The target is a putative hydrolase of the HAD superfamily from Flavobacteriaceae. The site is a mostly helical surface, with aromatic and aliphatic side chains among several acidic ones, and the binder is a 123-residue nanobody.

Target sequence: MKAKEHITDLFFDLDHTIYDFDKNSALTFHAVFSDLKLEGTQDFMTHFKPINDYYWEKYAREEITHDFLRYGRLKDTFEAIDVNVSDEHIYHIADYFIENLTNYSHVFQDAYETLDQLKSKYRLHIITNGPEKVQEKKLKNSKLEHYFETVTNSEKAGVKKPHPGIFQYALSQANADPQNSLMIGDNIKADIHGALNVGMDVIWFNEFQLENADNITEIHHLKQLLDLL

Starting nanobody: AVQLQASGGGFVQPGGSLRLSCAASGFTFSLYSMGWFRQAPGKEREFVSAISQRGNRTYYADSVKGRFTISRDNSKNTVYLQMNSLRAEDTATYYCAADIVPPSRSAEEYLYWGQGTQVTVSS

This is the structural model for those sequences.
Amino acid sequence: MKAKEHITDLFFDLDHTIYDFDKNSALTFHAVFSDLKLEGTQDFMTHFKPINDYYWEKYAREEITHDFLRYGRLKDTFEAIDVNVSDEHIYHIADYFIENLTNYSHVFQDAYETLDQLKSKYRLHIITNGPEKVQEKKLKNSKLEHYFETVTNSEKAGVKKPHPGIFQYALSQANADPQNSLMIGDNIKADIHGALNVGMDVIWFNEFQLENADNITEIHHLKQLLDLL
Amino acid sequence: AVQLQASGGGFVQPGGSLRLSCAASGFTFSLYSMGWFRQAPGKEREFVSAISQRGNRTYYADSVKGRFTISRDNSKNTVYLQMNSLRAEDTATYYCAADIVPPSRSAEEYLYWGQGTQVTVSS
């Protein structure tokens, strides 16, 4: 309510906020599992999602390398569903995933309609922790590029969310003040706490309806932004 | 809130049997591997047994192989430890534990822990 009256600029996370990473990941894994003729993988994504979160948390704490994350999350998922896969196939799947994920361009429900309407009232921007080439390809292949006046990634900023430097970089590129800017994202620590720490307003994209201990303004579908903004 | 409630302990004579149960709530049980650990007074917590998410891979400490059997019923959110041919050295508090990744023998890898149930083997 109060955020809408003075907001001129909206900053979006890309993955898990506009780009449906889980759906596109499932399609990517399905393609490579089919090519390798792997059977018994129907429950792969159900186990992969929480195991992947576990590995990303360890990586964020610097307890494992990125190379170990890429291998370990696949190995543990296959073990959890009792599918025997050679290390050679695991590395092939890991490489295939990185190389082919961007071939799938599903966005969350009503994303295009919502962005169409928001663009008429606000300047729209991206702040992403993903690497420049990958995120640019996602935006292009999903036909999202034309919505966003600026795109900030961790390589351009030199730091990742929630570090204040990436938000400050994005605000500078947009020529926007934090008091007139609002961040929309799915990650409570990286997006929401990160943006609050630099004086931006926030809306939490809480797709899975996780507990909202801090009473943050939340949405469960992107179209709800049209009601709030 | 996550809870692991262990039960089924008690007094038993050497050579006897007990069945431990651990009822889980607050998480999707079928996605977690489960373990049993035990601790005697003055000793470190030690691995007893573990079971994979689907129940088809089981692991045992050498000291319990052939005597203990771990199982799980994902429809009841419960893991079991059938303990046969009990010995005095099996006397300990038995703890169940849960982790999102496949089973480990290392207690440090387990995310959630029950409060334990006492097993006493004495004549």

None of these nanobodies has been made or assayed, so every structure and outcome is a prediction. Residues are numbered sequentially along each chain, not by an antibody scheme. Each trial makes one replacement in the parent, meaning the best design so far.

## Trial 1: R54F

Is predicted binding weaker or stronger with R54F? Far weaker. In the parent, Arg54 of CDR2 forms a salt bridge with target Asp43, and it both rests against target Ile81 and hydrogen-bonds to its backbone. The variant cannot be placed on the target with confidence. Phenylalanine has neither the charge nor the side-chain hydrogen-bond donors of arginine, which probably explains the loss.

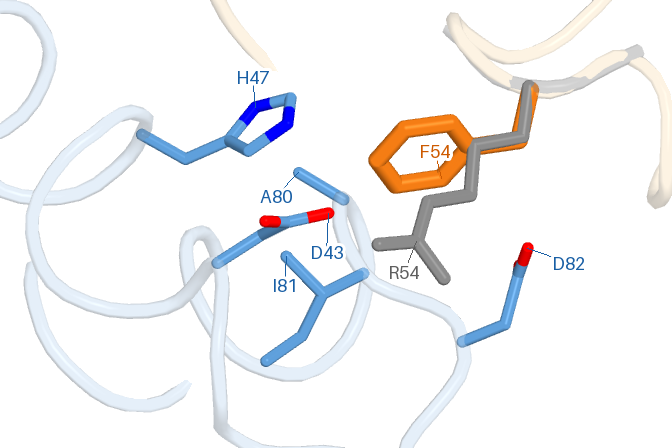
R54F, overlaid on the parent's pose, with the old side chain in gray, the new one in orange, and target Asp43, His47, Ala80, Ile81 and Asp82 in blue. Throughout, dashed lines are the polar contacts of just the one model drawn; a bond that most other predictions lack is treated as absent in the text.

## Trial 2: V101I

Is modelled binding preserved, improved or reduced following V101I? Preserved. Valine and isoleucine at this CDR3 position both lie against target Tyr54 and Asp76. The extra carbon seems to add nothing useful, and the parent keeps valine.

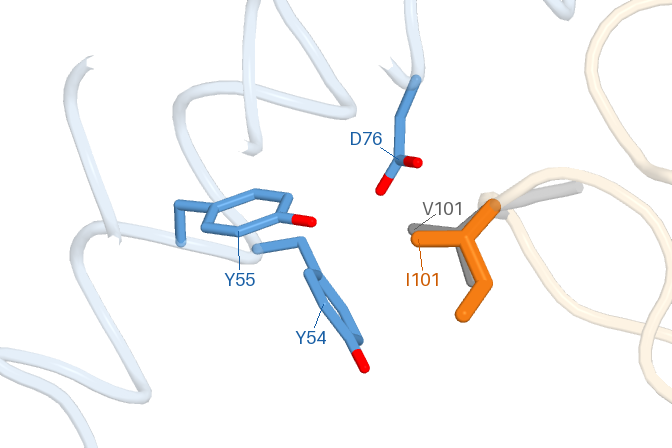
V101I beside target Tyr54, Tyr55 and Asp76.

## Trial 3: L111Q

Is the L111Q variant a weaker or stronger partner for the target? Stronger, the prediction says, and it becomes the parent. Neither side chain makes a steady target contact from this CDR3 position, so the contacts do not explain the gain. A polar residue may simply suit this part of the loop better than a greasy one.

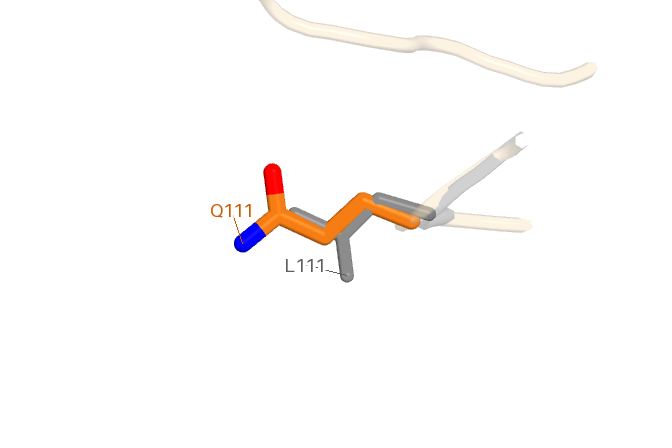
L111Q, with no target residue near enough to draw.

## Trial 4: N56K

Is N56K expected to increase affinity for the target? Yes, an increase is expected. Asn56 in CDR2 hydrogen-bonds to target Asp82, whereas lysine lies against the same residue without that bond. A positive charge near this acidic patch plausibly more than repays the loss, even with no defined salt bridge. Lys56 is carried forward.

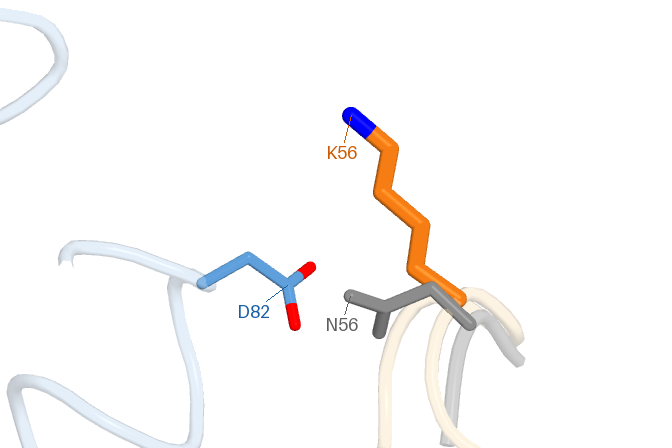
N56K next to target Asp82.

## Trial 5: I100F

Weaker or stronger: the nanobody with I100F? Much weaker, by prediction. Ile100 in CDR3 nestles against target Pro50 and Tyr54, and with phenylalanine there, no reliable bound arrangement emerges. Both side chains are hydrophobic, so shape is the likely problem: a large, flat ring may not fit where isoleucine does. Ile100 stays.

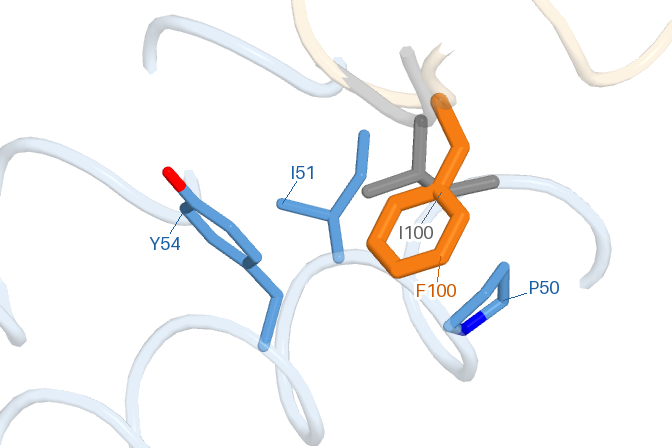
I100F with target Pro50, Ile51 and Tyr54.

## Trial 6: Q53V

Does Q53V preserve, improve or reduce computed binding? It reduces it sharply, and the replacement is dropped. Gln53 in CDR2 lies against target His47 and Ala80, which the shorter valine only grazes. Elsewhere, binder Val101 loses touch with target Asp76, while binder Arg57 gains a hydrogen bond to the backbone of target Glu79. Glutamine's reach may therefore help to seat both loops.

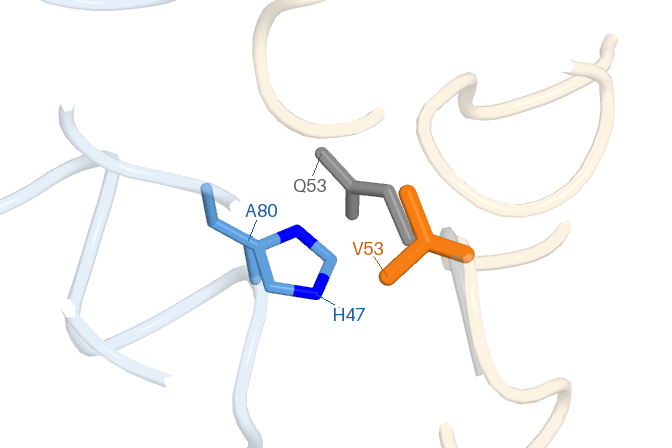
Q53V near target His47 and Ala80.

## Trial 7: D99L

Does D99L make the nanobody a weaker or stronger partner? Stronger, it appears from the prediction, and this variant is the new parent. Asp99 in CDR3 has no lasting contact with the target, but leucine settles against target Tyr54, probably because a nonpolar side chain suits the aromatic ring better than a carboxylate does. Binder Gln111 now meets that tyrosine too, and binder Arg57 hydrogen-bonds to the backbone of target Glu79.

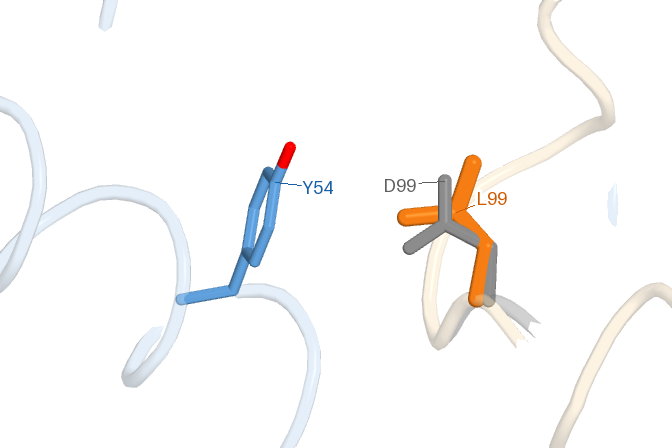
D99L alongside target Tyr54.

## Trial 8: R57Y

Should R57Y raise the affinity? No; little change is expected. Arg57 in CDR2 has its hydrogen bond to the target's Glu79 backbone and a salt bridge with target Asp82, while tyrosine merely brushes Asp82. The arginine's bonds apparently contribute less than their appearance suggests. The parent is unchanged.

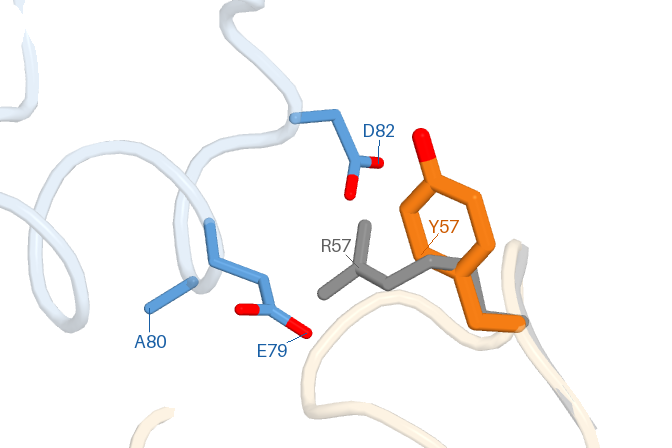
R57Y with target Glu79, Ala80 and Asp82.

## Trial 9: K56R

Is the nanobody with K56R predicted to bind more weakly or more strongly? Neither, so lysine stays. Arginine keeps this CDR2 position against target Asp82 and adds a salt bridge to it. The tie fits the idea that positive charge matters more here than a particular bonding geometry.

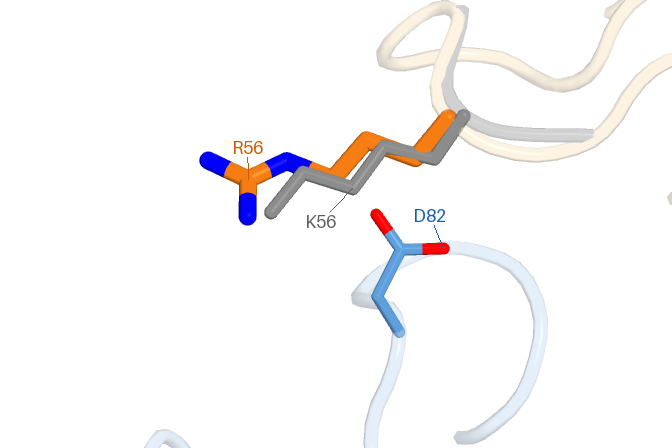
K56R beside target Asp82.

## Trial 10: R57L

Following R57L, is predicted binding preserved, improved or reduced? Preserved. Leucine gives up the salt bridge to target Asp82 and the backbone hydrogen bond to target Glu79, and leans on Glu79 instead. Charge again seems dispensable at this CDR2 position, though with no gain the parent retains arginine.

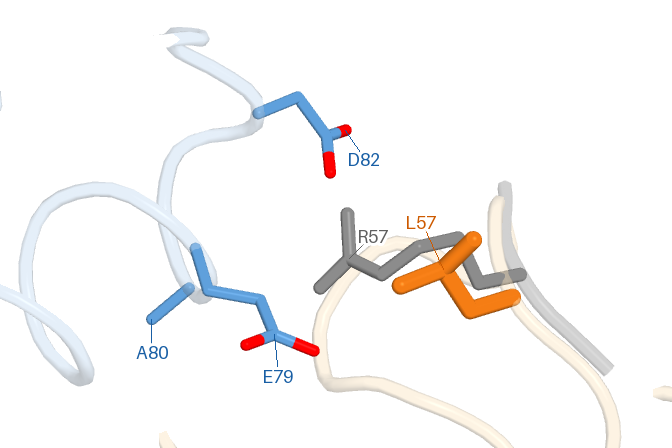
R57L near target Glu79, Ala80 and Asp82.

## Trial 11: L31G

Is the L31G variant a weaker or stronger partner? Weaker, as modelled, so Leu31 remains. This CDR1 leucine sits against target His47, which glycine hardly reaches. Binder Gln53 also loses its contact with His47, and binder Arg57 its hydrogen bond to target Glu79. Removing the side chain probably costs direct packing, and glycine's flexibility may loosen the surroundings as well.

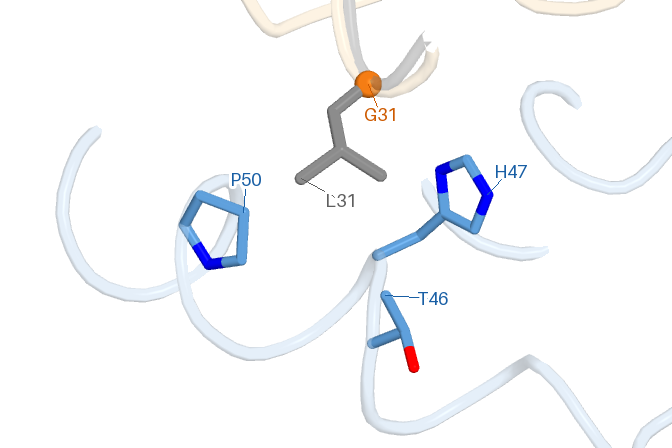
L31G with target Thr46, His47 and Pro50.

## Trial 12: R57S

Is R57S expected to strengthen binding? No; it should stay about the same, and the parent stands. Serine loses arginine's bonds to target Glu79 and Asp82 and makes no consistent contact of its own. With aromatic, aliphatic and small polar replacements all tolerated, this CDR2 position appears to bear little load.

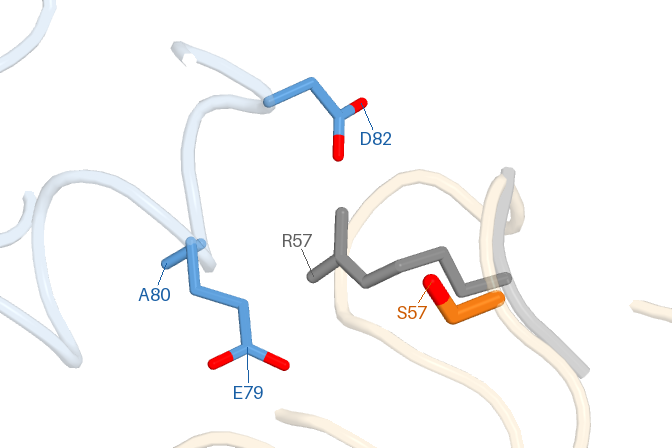
R57S and target Glu79, Ala80 and Asp82.

## Trial 13: Q111R

Weaker or stronger: predicted binding with Q111R? Neither. Gln111 in CDR3 touches target Tyr54, whereas arginine forms a salt bridge with target Glu57. The two contacts may be worth about the same, or a polar side chain may be all this position needs. Glutamine is kept.

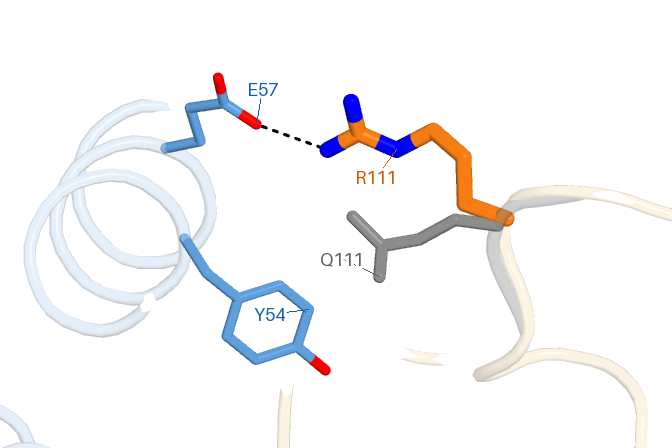
Q111R with target Tyr54 and Glu57.

## Trial 14: Y59N

Is computed binding preserved, improved or reduced by Y59N? Preserved. Neither tyrosine nor asparagine holds a contact with the target from this CDR2 position, which is probably why the replacement matters so little. The parent keeps Tyr59.

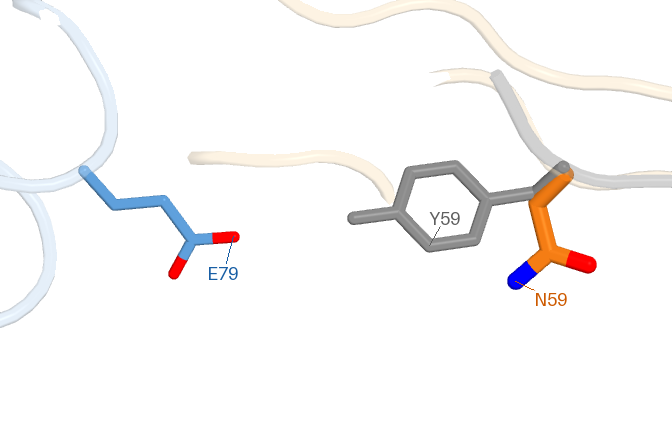
Y59N shown with target Glu79.

## What this target wants

The best design of the series carries L111Q, N56K and D99L. It is predicted to bind far better than the starting nanobody, with moderate confidence in the modelled interface.

Its sequence: AVQLQASGGGFVQPGGSLRLSCAASGFTFSLYSMGWFRQAPGKEREFVSAISQRGKRTYYADSVKGRFTISRDNSKNTVYLQMNSLRAEDTATYYCAALIVPPSRSAEEYQYWGQGTQVTVSS

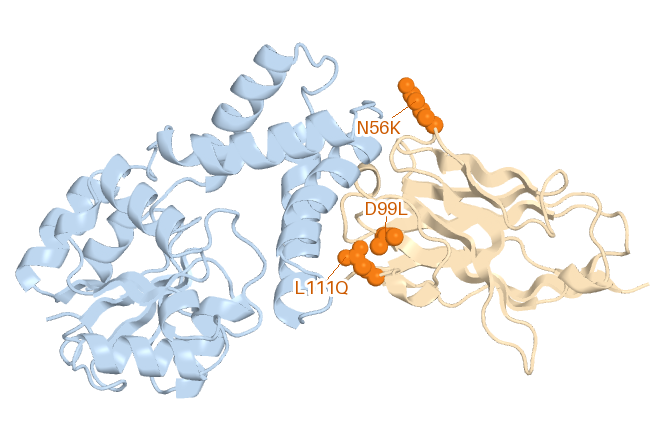
The whole final complex, with the target in pale blue, the nanobody in pale orange and the side chains that differ from the start as orange spheres.

The predictions favor aliphatic CDR3 side chains around target Tyr54: leucine at binder position 99, isoleucine at 100, and valine or isoleucine at 101. Binder position 111 does well with a polar residue. In the final model, binder Pro102 also touches target Asp76 and Glu79, and binder Glu109 bonds to target Tyr54 and Lys58, though no trial tests either position.

In CDR2, the predictions favor Arg54 bridging target Asp43 and Ile81, and a positive residue at 56 beside target Asp82. Binder Gln53 and CDR1's Leu31 supply side chains long enough to cover target His47. Binder positions 57 and 59 tolerate every replacement tried. The changes to avoid are phenylalanine at binder position 54 or 100, and shortening the side chains at 31 or 53.